# Changing a nanobody against dinitrogenase iron-molybdenum cofactor

The target is dinitrogenase iron-molybdenum cofactor: MVRIAFASEESRGLDSRVSSHFGRCRYYIFVDVEDGEVKKVEVKENPYFDSHIPGAVPQFIAGEGADVIIAGSMGPRAVDWFMRLGVKPVVGVTGRIRDILNDYLSGRLEVTEPRGYRRRPEGFWY

The starting nanobody, numbered sequentially along its chain: QVQLVESGGGLVQAGGSLRLSCAASGSIIRTYGLGWYRQAPGKERELVAAISKKGNTPYADSVKGRFTISRDNAKNTVYLQMNSLKPEDTAVYYCNFFVESPGPRRPITDLYWGKGTPVTVSS

The predicted pose of the binder on its target:
């Protein structure tokens, strides 16, 4: 079972679009996947939509039990916190969550993730 | 109703130690996703230390090696041991975590914040 979090401005489950920013979005869409199949979809409001506390969104996403966070962008401090909390950040993604999820599960999603935990935990930001 | 209360703050000279506590009270099944934050005057609040749901204990770089987060699940209490304190550690310290509590049909999980405990580190 893998739990994937998507940043979104919409509350329409898998029909929602991914937000361009991981932490300034209104909603997070949590998707539980097992054996390539969606088992659960949950929509939750961002408790920090109106407050910008460094580290708080990564702590929230990790506290919800997510293994992966997918968004259009996030800064290197956020990437560092996600990695330290055991959440894999995936950025540079746009479009409908259903389509992105299918691409991710099939290995067709061409996004960078941190390579090697020793040197570049933020790996995606140049 | 659930409440988080921080304690253990105070005035200490540089190089000293303090131990902060954050206790949850009320109708509680379990707590998780624990974090300590701090806010210095004129600065934004920032995450200092956390305990992830998976058991990782990450720290901000500014406190790594000096601060230790720990918890006592029997008491629903989280601790922050602060050693080798510096004037730059002066701030109000806040805890937060998720609390699972009884609900009408099933347990409800909500995020709770404490009210803060001030720490002053003098030269």
């Amino acid at each position: 079972m893998v739990r994937i979090a998507f940043a979104s401005e919409e509350s329409r489950g898998l029909d929602s679009r991914v937000s361009s920013h991981f932490g300034r979005c209104r909603y997070y869409i949590f998707v539980d996947v097992e054996d390539g199949e969606v088992k659960k979809v949950e929509v939750k409001e961002n408790p920090y939509f109106d407050s910008h506390i460094p580290g708080a969104v990564p702590q929230f996403i990790a506290g919800e039990g997510a293994d992966v966070i997918i968004a259009g962008s996030m800064g290197p401090r956020a990437v560092d916190w996600f990695m330290r909390l055991g959440v894999k950040p995936v950025v540079g993604v746009t479009g409908r969550i259903r389509d992105i999820l299918n691409d991710y599960l099939s290995g067709r999603l061409e996004v960078t993730e941190p390579r090697g935990y020793r040197r570049r935990p933020e790996g995606f930001w140049y | 109703q659930v409440q988080l209360v921080e304690s253990g703050g105070g005035l200490v000279q540089a190089g000293g130690s303090l131990r902060l506590s954050c206790a949850a009270s009320g109708s509680i099944i379990r707590t998780y996703g624990l974090g300590w934050y701090r806010q210095a005057p004129g600065k934004e609040r920032e995450l200092v230390a956390a305990i992830s749901k998976k058991g990782n204990t990450p720290y901000a770089d500014s406190v790594k090696g000096r601060f230790t987060i720990s918890r006592d699940n029997a008491k629903n209490t989280v601790y922050l041991q602060m050693n080798s304190l510096k004037p730059e550690d002066t701030a109000v310290y806040y805890c937060n975590f998720f609390v699972e509590s009884p609900g009408p049909r099933r347990p409800i999980t909500d995020l709770y914040w404490g009210k803060g405990t001030p720490v002053t580190v003098s030269s």

All structures and binding effects described here are computed predictions, and none has been measured.

## Step 1: F98H and P107S

In the binder's CDR3, F98 rests against target F60 and G63, while P107 has no steady partner. Predicted affinity increases, and this variant becomes the baseline, the design that further changes build on and are compared with. H98 keeps both contacts, S107 grazes target K44, and binder T109 gains a hydrogen bond to K44, although binder Y37 loses its packing against target Q59. Removing the proline may let the loop settle closer, but neither change is tested alone.

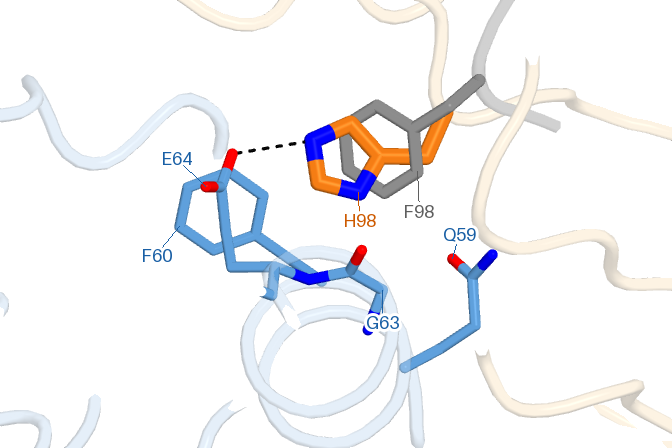
F98H, with the old side chain in gray, the new one in orange, and target Q59, F60, G63 and E64 in blue. Each close-up shows one of several predicted models, with close polar atoms joined by dashes; some don't hold up in repeat predictions, and the text doesn't count them.

## Step 2: S52W and N56F

In CDR2, S52 lightly touches target A62 and L85, and N56 leans on L85. Predicted binding is sharply reduced, so both changes are dropped. The variant cannot be placed reliably on the target, perhaps because there is no room for two aromatic rings here.

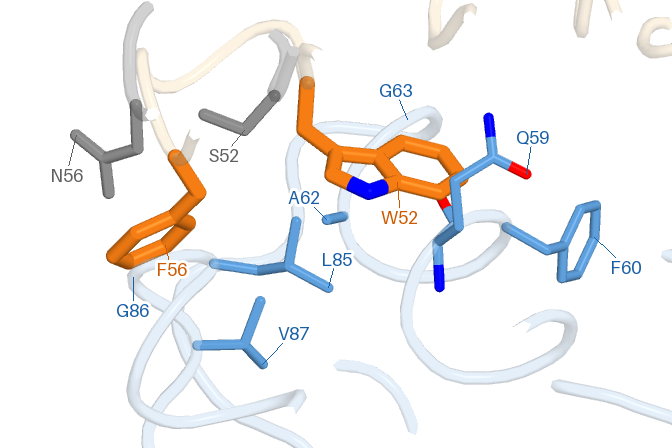
S52W and N56F laid onto the baseline pose, near target A62 and L85.

## Step 3: A50V and N96F

Binder A50 grazes target Q59 and L85, and binder N96 grazes target Y48 and Q59. The pair is predicted to be strongly deleterious and is discarded. No dependable binding mode emerges. Both changes add bulk around Q59, which suggests crowding.

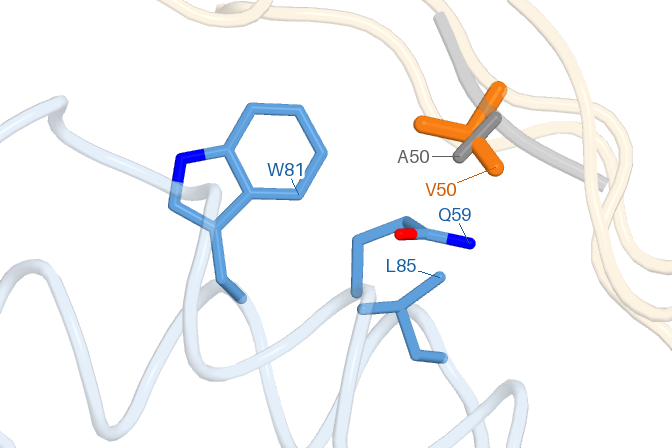
A50V with target Q59, W81 and L85.

## Step 4: H98L and T109A

Binder H98 lies against target F60 and G63, while T109 hydrogen-bonds to target K44 and E64 and also contacts F60. The variant badly underperforms in silico, leaving the baseline in place. Its position on the target is uncertain. Neither new side chain can form hydrogen bonds, which may cost CDR3 its hold.

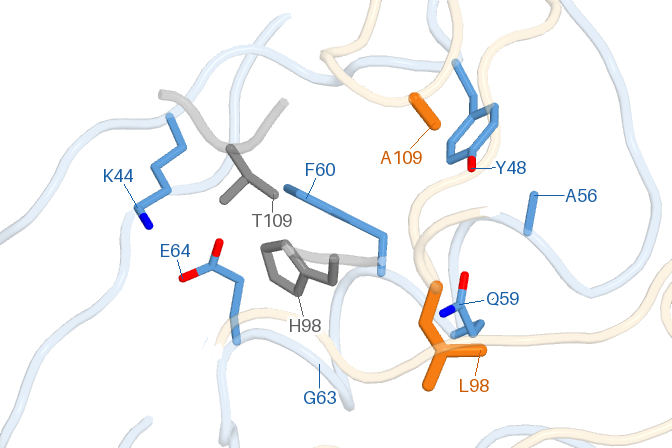
H98L and T109A laid onto the baseline pose, near target K44, F60, G63 and E64.

## Step 5: L34A and K54N

L34 in CDR1 makes marginal contact with target Q59, and K54 in CDR2 forms a salt bridge with target D67. Predicted binding is essentially unchanged, and the pair is not adopted. N54 gives up the bridge and only brushes target G86. A34 still grazes Q59, and binder Y37 regains its packing there, possibly offsetting the loss.

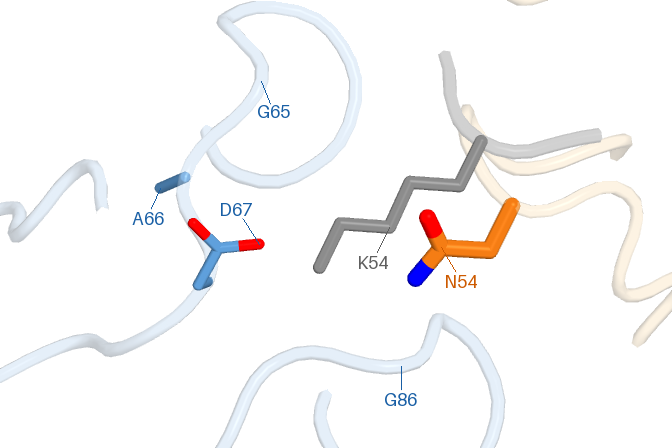
K54N with target G65, A66, D67 and G86.

## Step 6: L34A and G35S

Both CDR1 residues touch target Q59 only lightly. Predicted affinity decreases, so the baseline stays. S35 still grazes Q59, but A34 has no steady contact. Binder Y32, K53 and T109 lose their contacts with target G63, G65 and K44, respectively. Position 34 usually faces a nanobody's core, so shrinking it while enlarging its neighbor may shift the loops.

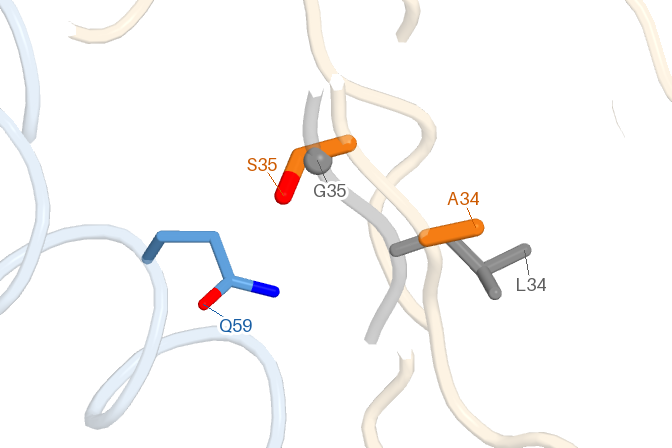
G35S and L34A with target Q59.

## Step 7: Y32F and L34F

In CDR1, Y32 sits against target G63, and L34 skims target Q59. The changes are predicted to destabilize the complex greatly and are not kept. The binder adopts a different pose, with F32 against target M83, G86, V87 and K88, and F34 without a steady partner. Either the missing hydroxyl or the added bulk could be responsible.

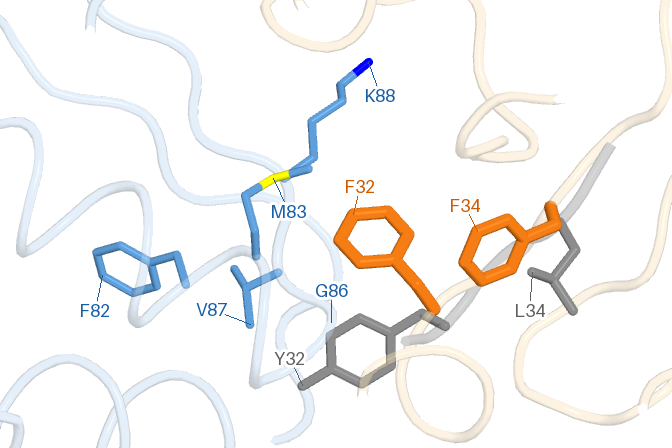
Y32F and L34F near target M83, G86, V87 and K88, with the old binder laid onto the new pose.

## Step 8: A50L and S107P

Binder A50 just reaches target Q59 and L85, and S107, here reverting to proline, just reaches target K44. Predicted affinity falls steeply, and the baseline holds. L50 presses against Q59 and L85, P107 has no steady contact, and binder E100 gains a salt bridge to K44. However, framework Y37 and R45 lose their packing against target A56 and I53, and L47 loses its backbone hydrogen bond to target P54. The leucine may wedge the framework away.

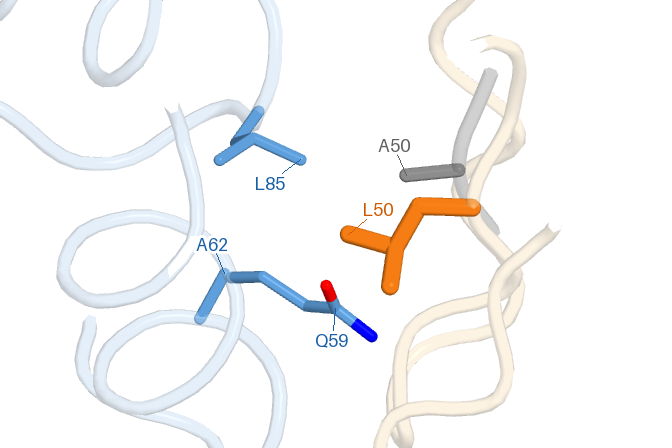
A50L with target Q59, A62 and L85.

## Step 9: G35R and S107G

Binder G35 and S107 make glancing contacts with target Q59 and K44, respectively. This pair is predicted to be highly deleterious and is set aside. No reliable pose is found. Arginine is probably too large for the space beside Q59, though a more flexible CDR3 could also contribute.

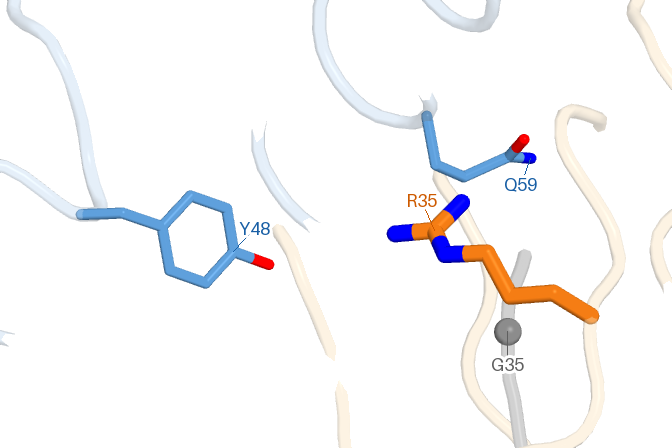
G35R with target Y48 and Q59.

## Step 10: K53Y and P58G

In CDR2, K53 lies along target G65, and P58 nestles against target W81, R84 and L85. Predicted binding is greatly reduced, so the pair is rejected. The modelled complex is too uncertain to interpret. Tyrosine might fit poorly against the target loop, or glycine might loosen CDR2, and this step cannot separate the two.

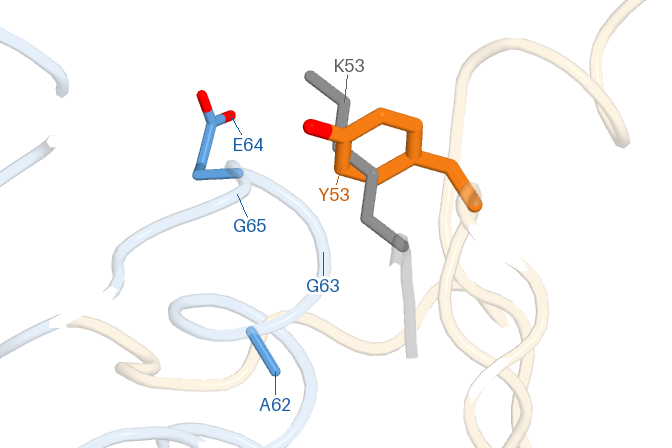
K53Y laid onto the baseline pose, near target A62, G63, E64 and G65.

## Step 11: K53Q and P58W

The same binder positions change again: K53 beside target G65, and P58 beside target W81, R84 and L85. In silico, the variant underperforms by a wide margin and is dropped. It has no trustworthy pose. Tryptophan may collide with the target helix, and losing the lysine may also matter.

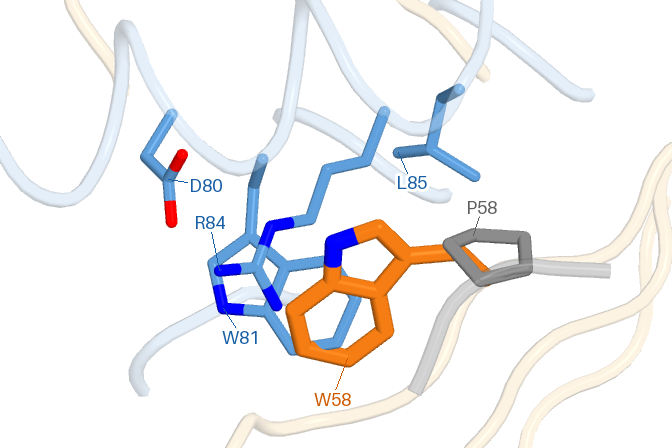
P58W laid onto the baseline pose, near target D80, W81, R84 and L85.

## Step 12: K54N

Binder K54, the salt-bridge partner of target D67, now changes alone. Predicted affinity decreases sharply, so lysine stays. N54 has no steady partner, and binder Y32, T109 and L111 lose contacts with target G63, K44 and P47. The bridge may help seat the binder, but the same change is tolerated alongside L34A in step 5, and the contacts do not clearly explain the difference.

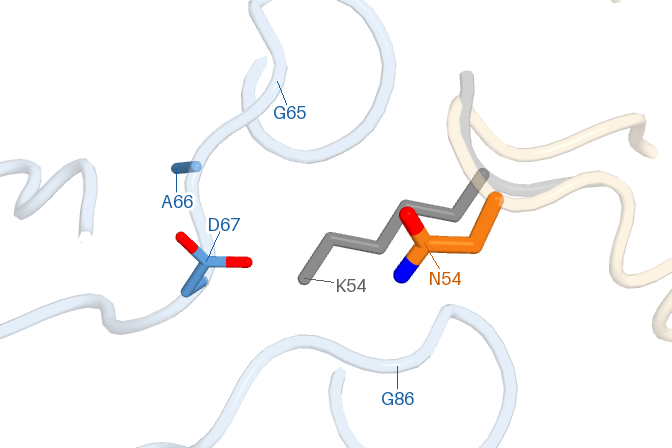
K54N alongside target G65, A66, D67 and G86.

## Step 13: P58G

Binder P58 sits against target W81, R84 and L85. Glycine here is predicted to stabilize the complex substantially and joins the baseline. G58 only brushes those residues, but binder A50 now meets L85, S52 meets target A62, and K53 forms a backbone-to-backbone hydrogen bond with A62. Binder T109 loses its bond to target K44. Removing the ring seems to let CDR2 sit closer, which also points to K53Y as the likely problem in step 10.

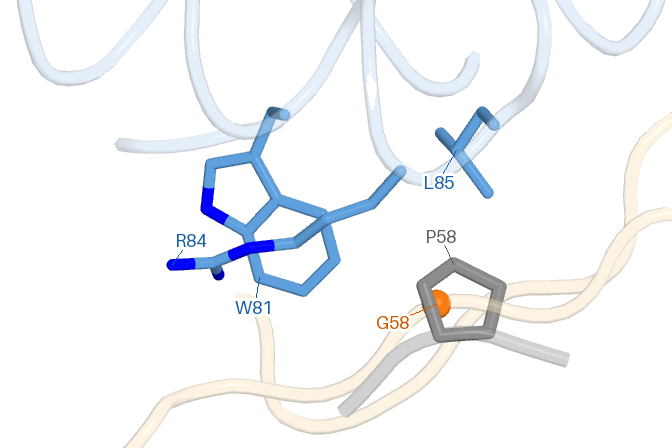
P58G with target W81, R84 and L85.

## Step 14: I108V and T109D

In CDR3, I108 contacts target E45, and T109 now only skims target K44 and E64. The pair is predicted to be neutral and is not carried forward. V108 contacts target P47 instead, and D109 has no steady partner. This stretch apparently contributes little in the current baseline.

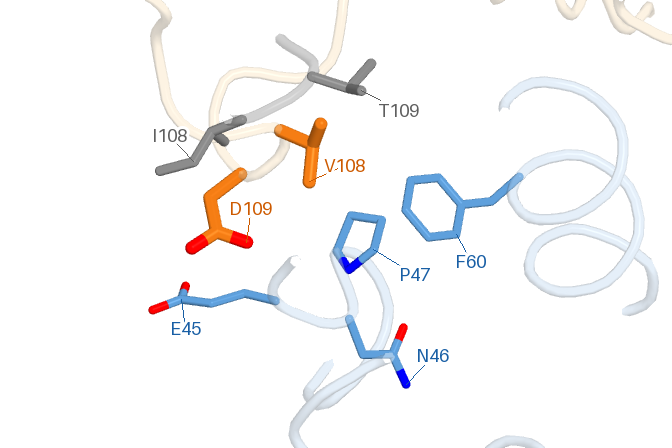
I108V and T109D near target E45, N46, P47 and F60, with the old binder laid onto the new pose.

## Step 15: S52N

Binder S52 is tucked against target A62. With asparagine, predicted binding is much reduced, so serine remains. N52 keeps that contact and adds a hydrogen bond to the backbone of target L85, while binder H98 reaches target Q59. Yet binder G33 and K53 lose their backbone hydrogen bonds to Q59 and A62, and K53 leaves target G63. The larger residue probably disrupts a close fit worth more than its new bond.

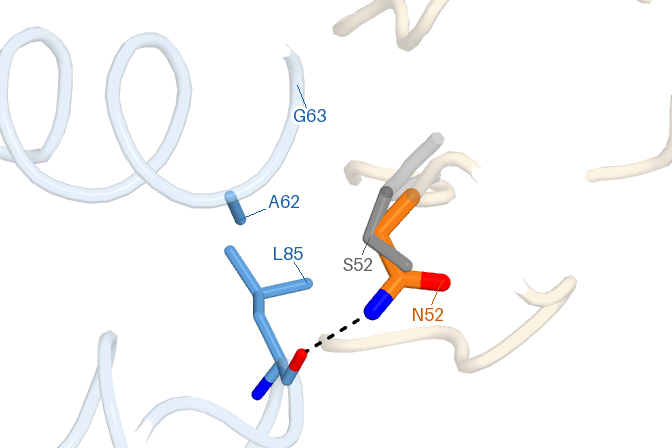
S52N with target A62, G63 and L85.

## Step 16: H98D

Binder H98 rests on target F60. Aspartate is predicted to be severely deleterious and is not retained. The pose shifts, and D98 forms a salt bridge with target R120, while binder Y32 leaves target G63 and G33 loses its hydrogen bond to target Q59. A carboxylate likely suits the patch around F60 and the acidic E64 less well than a ring does.

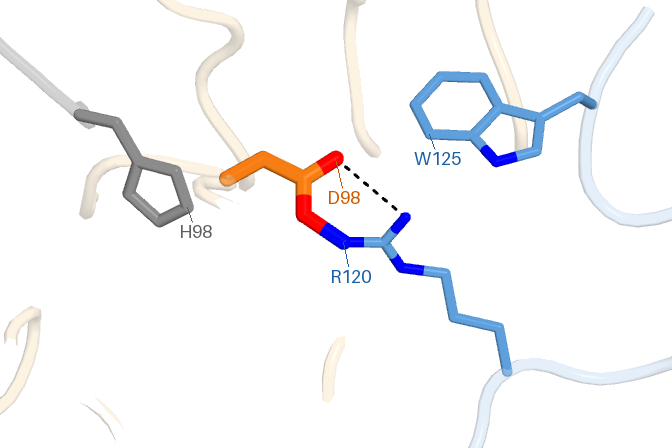
H98D near target R120 and W125, with the old binder laid onto the new pose.

## Step 17: N56R

N56 in CDR2 leans on target L85. A large decrease in predicted affinity leaves the baseline as it is. In a shifted pose, R56 merely grazes target Y126, and binder L111 loses target P47 and Y48. The long, charged side chain may be hard to accommodate beside L85.

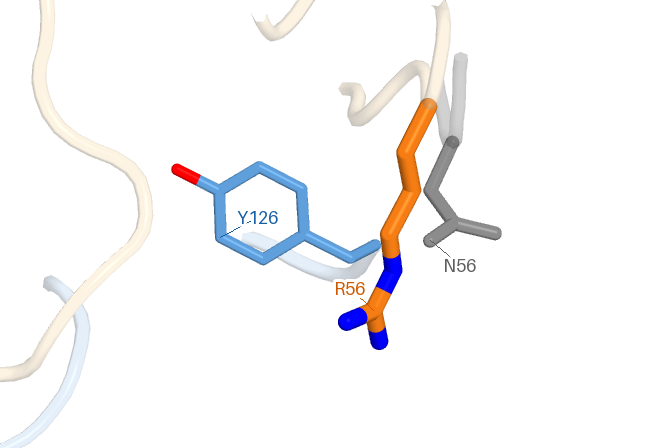
N56R near target Y126, with the old binder laid onto the new pose.

## Step 18: G35S and R106N

G35 in CDR1 lightly touches target Q59, and R106 in CDR3 has no steady target contact. The variant outperforms the baseline in silico, and both changes are kept. S35 fits against Q59, N106 remains away from the target, and binder L111 gains contact with target F60. Serine plausibly fills a small gap, but an indirect effect of R106N cannot be excluded. G35S also appears in the unfavorable step 6, with L34A and before P58G, so context seems to matter.

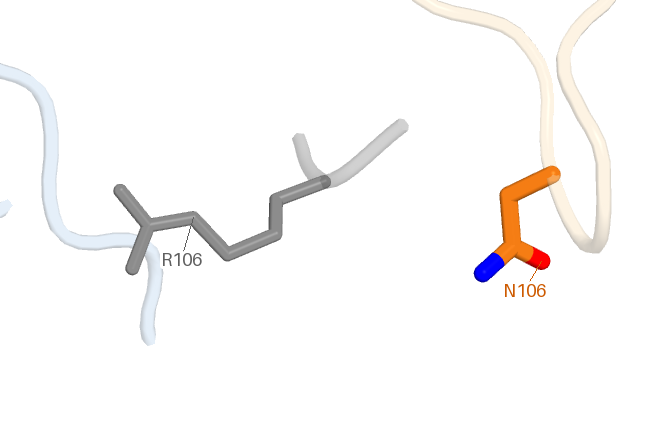
R106N with the old binder laid onto the new pose and no target residue close enough to draw.

## The resulting design

The best design overall carries G35S, P58G, F98H, R106N and P107S. Its predicted binding is greatly improved over the start, and its interface is modelled with confidence.

Its sequence is: QVQLVESGGGLVQAGGSLRLSCAASGSIIRTYGLSWYRQAPGKERELVAAISKKGNTGYADSVKGRFTISRDNAKNTVYLQMNSLKPEDTAVYYCNFHVESPGPRNSITDLYWGKGTPVTVSS

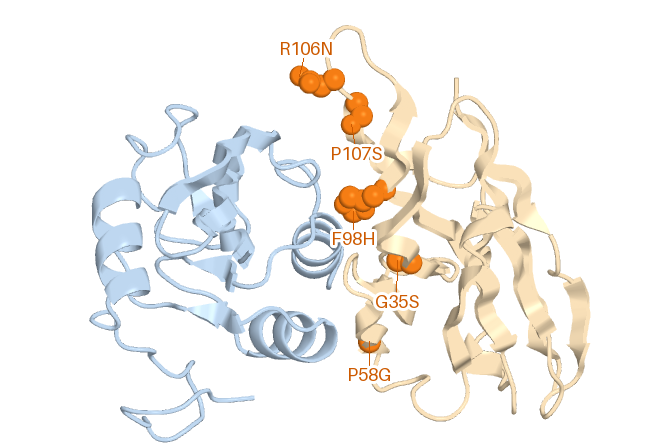
The final complex, with the target in pale blue, the binder in pale orange and side chains that differ from the start as orange spheres.

## What this target wants from a binder

The predictions favor a close fit around target Q59, which hydrogen-bonds to binder Y37 and the G33 backbone and touches S35. The framework supplies much of the surrounding interface: Y37 and R45 cover target I53, L47 bonds to the backbone of target P54 and contacts W81, D61 pairs with target R84, and W113 meets target Y48. These framework positions are never varied, so their importance is inferred from contacts.

In CDR2, the favored residues are compact: alanine at 50, serine at 52, asparagine at 56 and especially glycine at 58, facing target A62 and the helix bearing W81 and L85. Lysine is favored at 53, along target A62 to G65, and at 54, opposite target D67.

In CDR3, the predictions favor a ring at 98, where histidine lies against target F60 and hydrogen-bonds to its backbone. Hydrophobic L111 covers target P47, Y48 and F60, while binder positions 106 to 109 appear more tolerant.

The predictions argue against bulky residues at binder positions 35, 50, 52, 56 and 58, although several of these are tested only in pairs. They also disfavor a negative charge at 98 and replacing K54 alone with asparagine. A new side-chain contact appears to be a poor trade when it costs the backbone hydrogen bonds of binder G33, L47 or K53.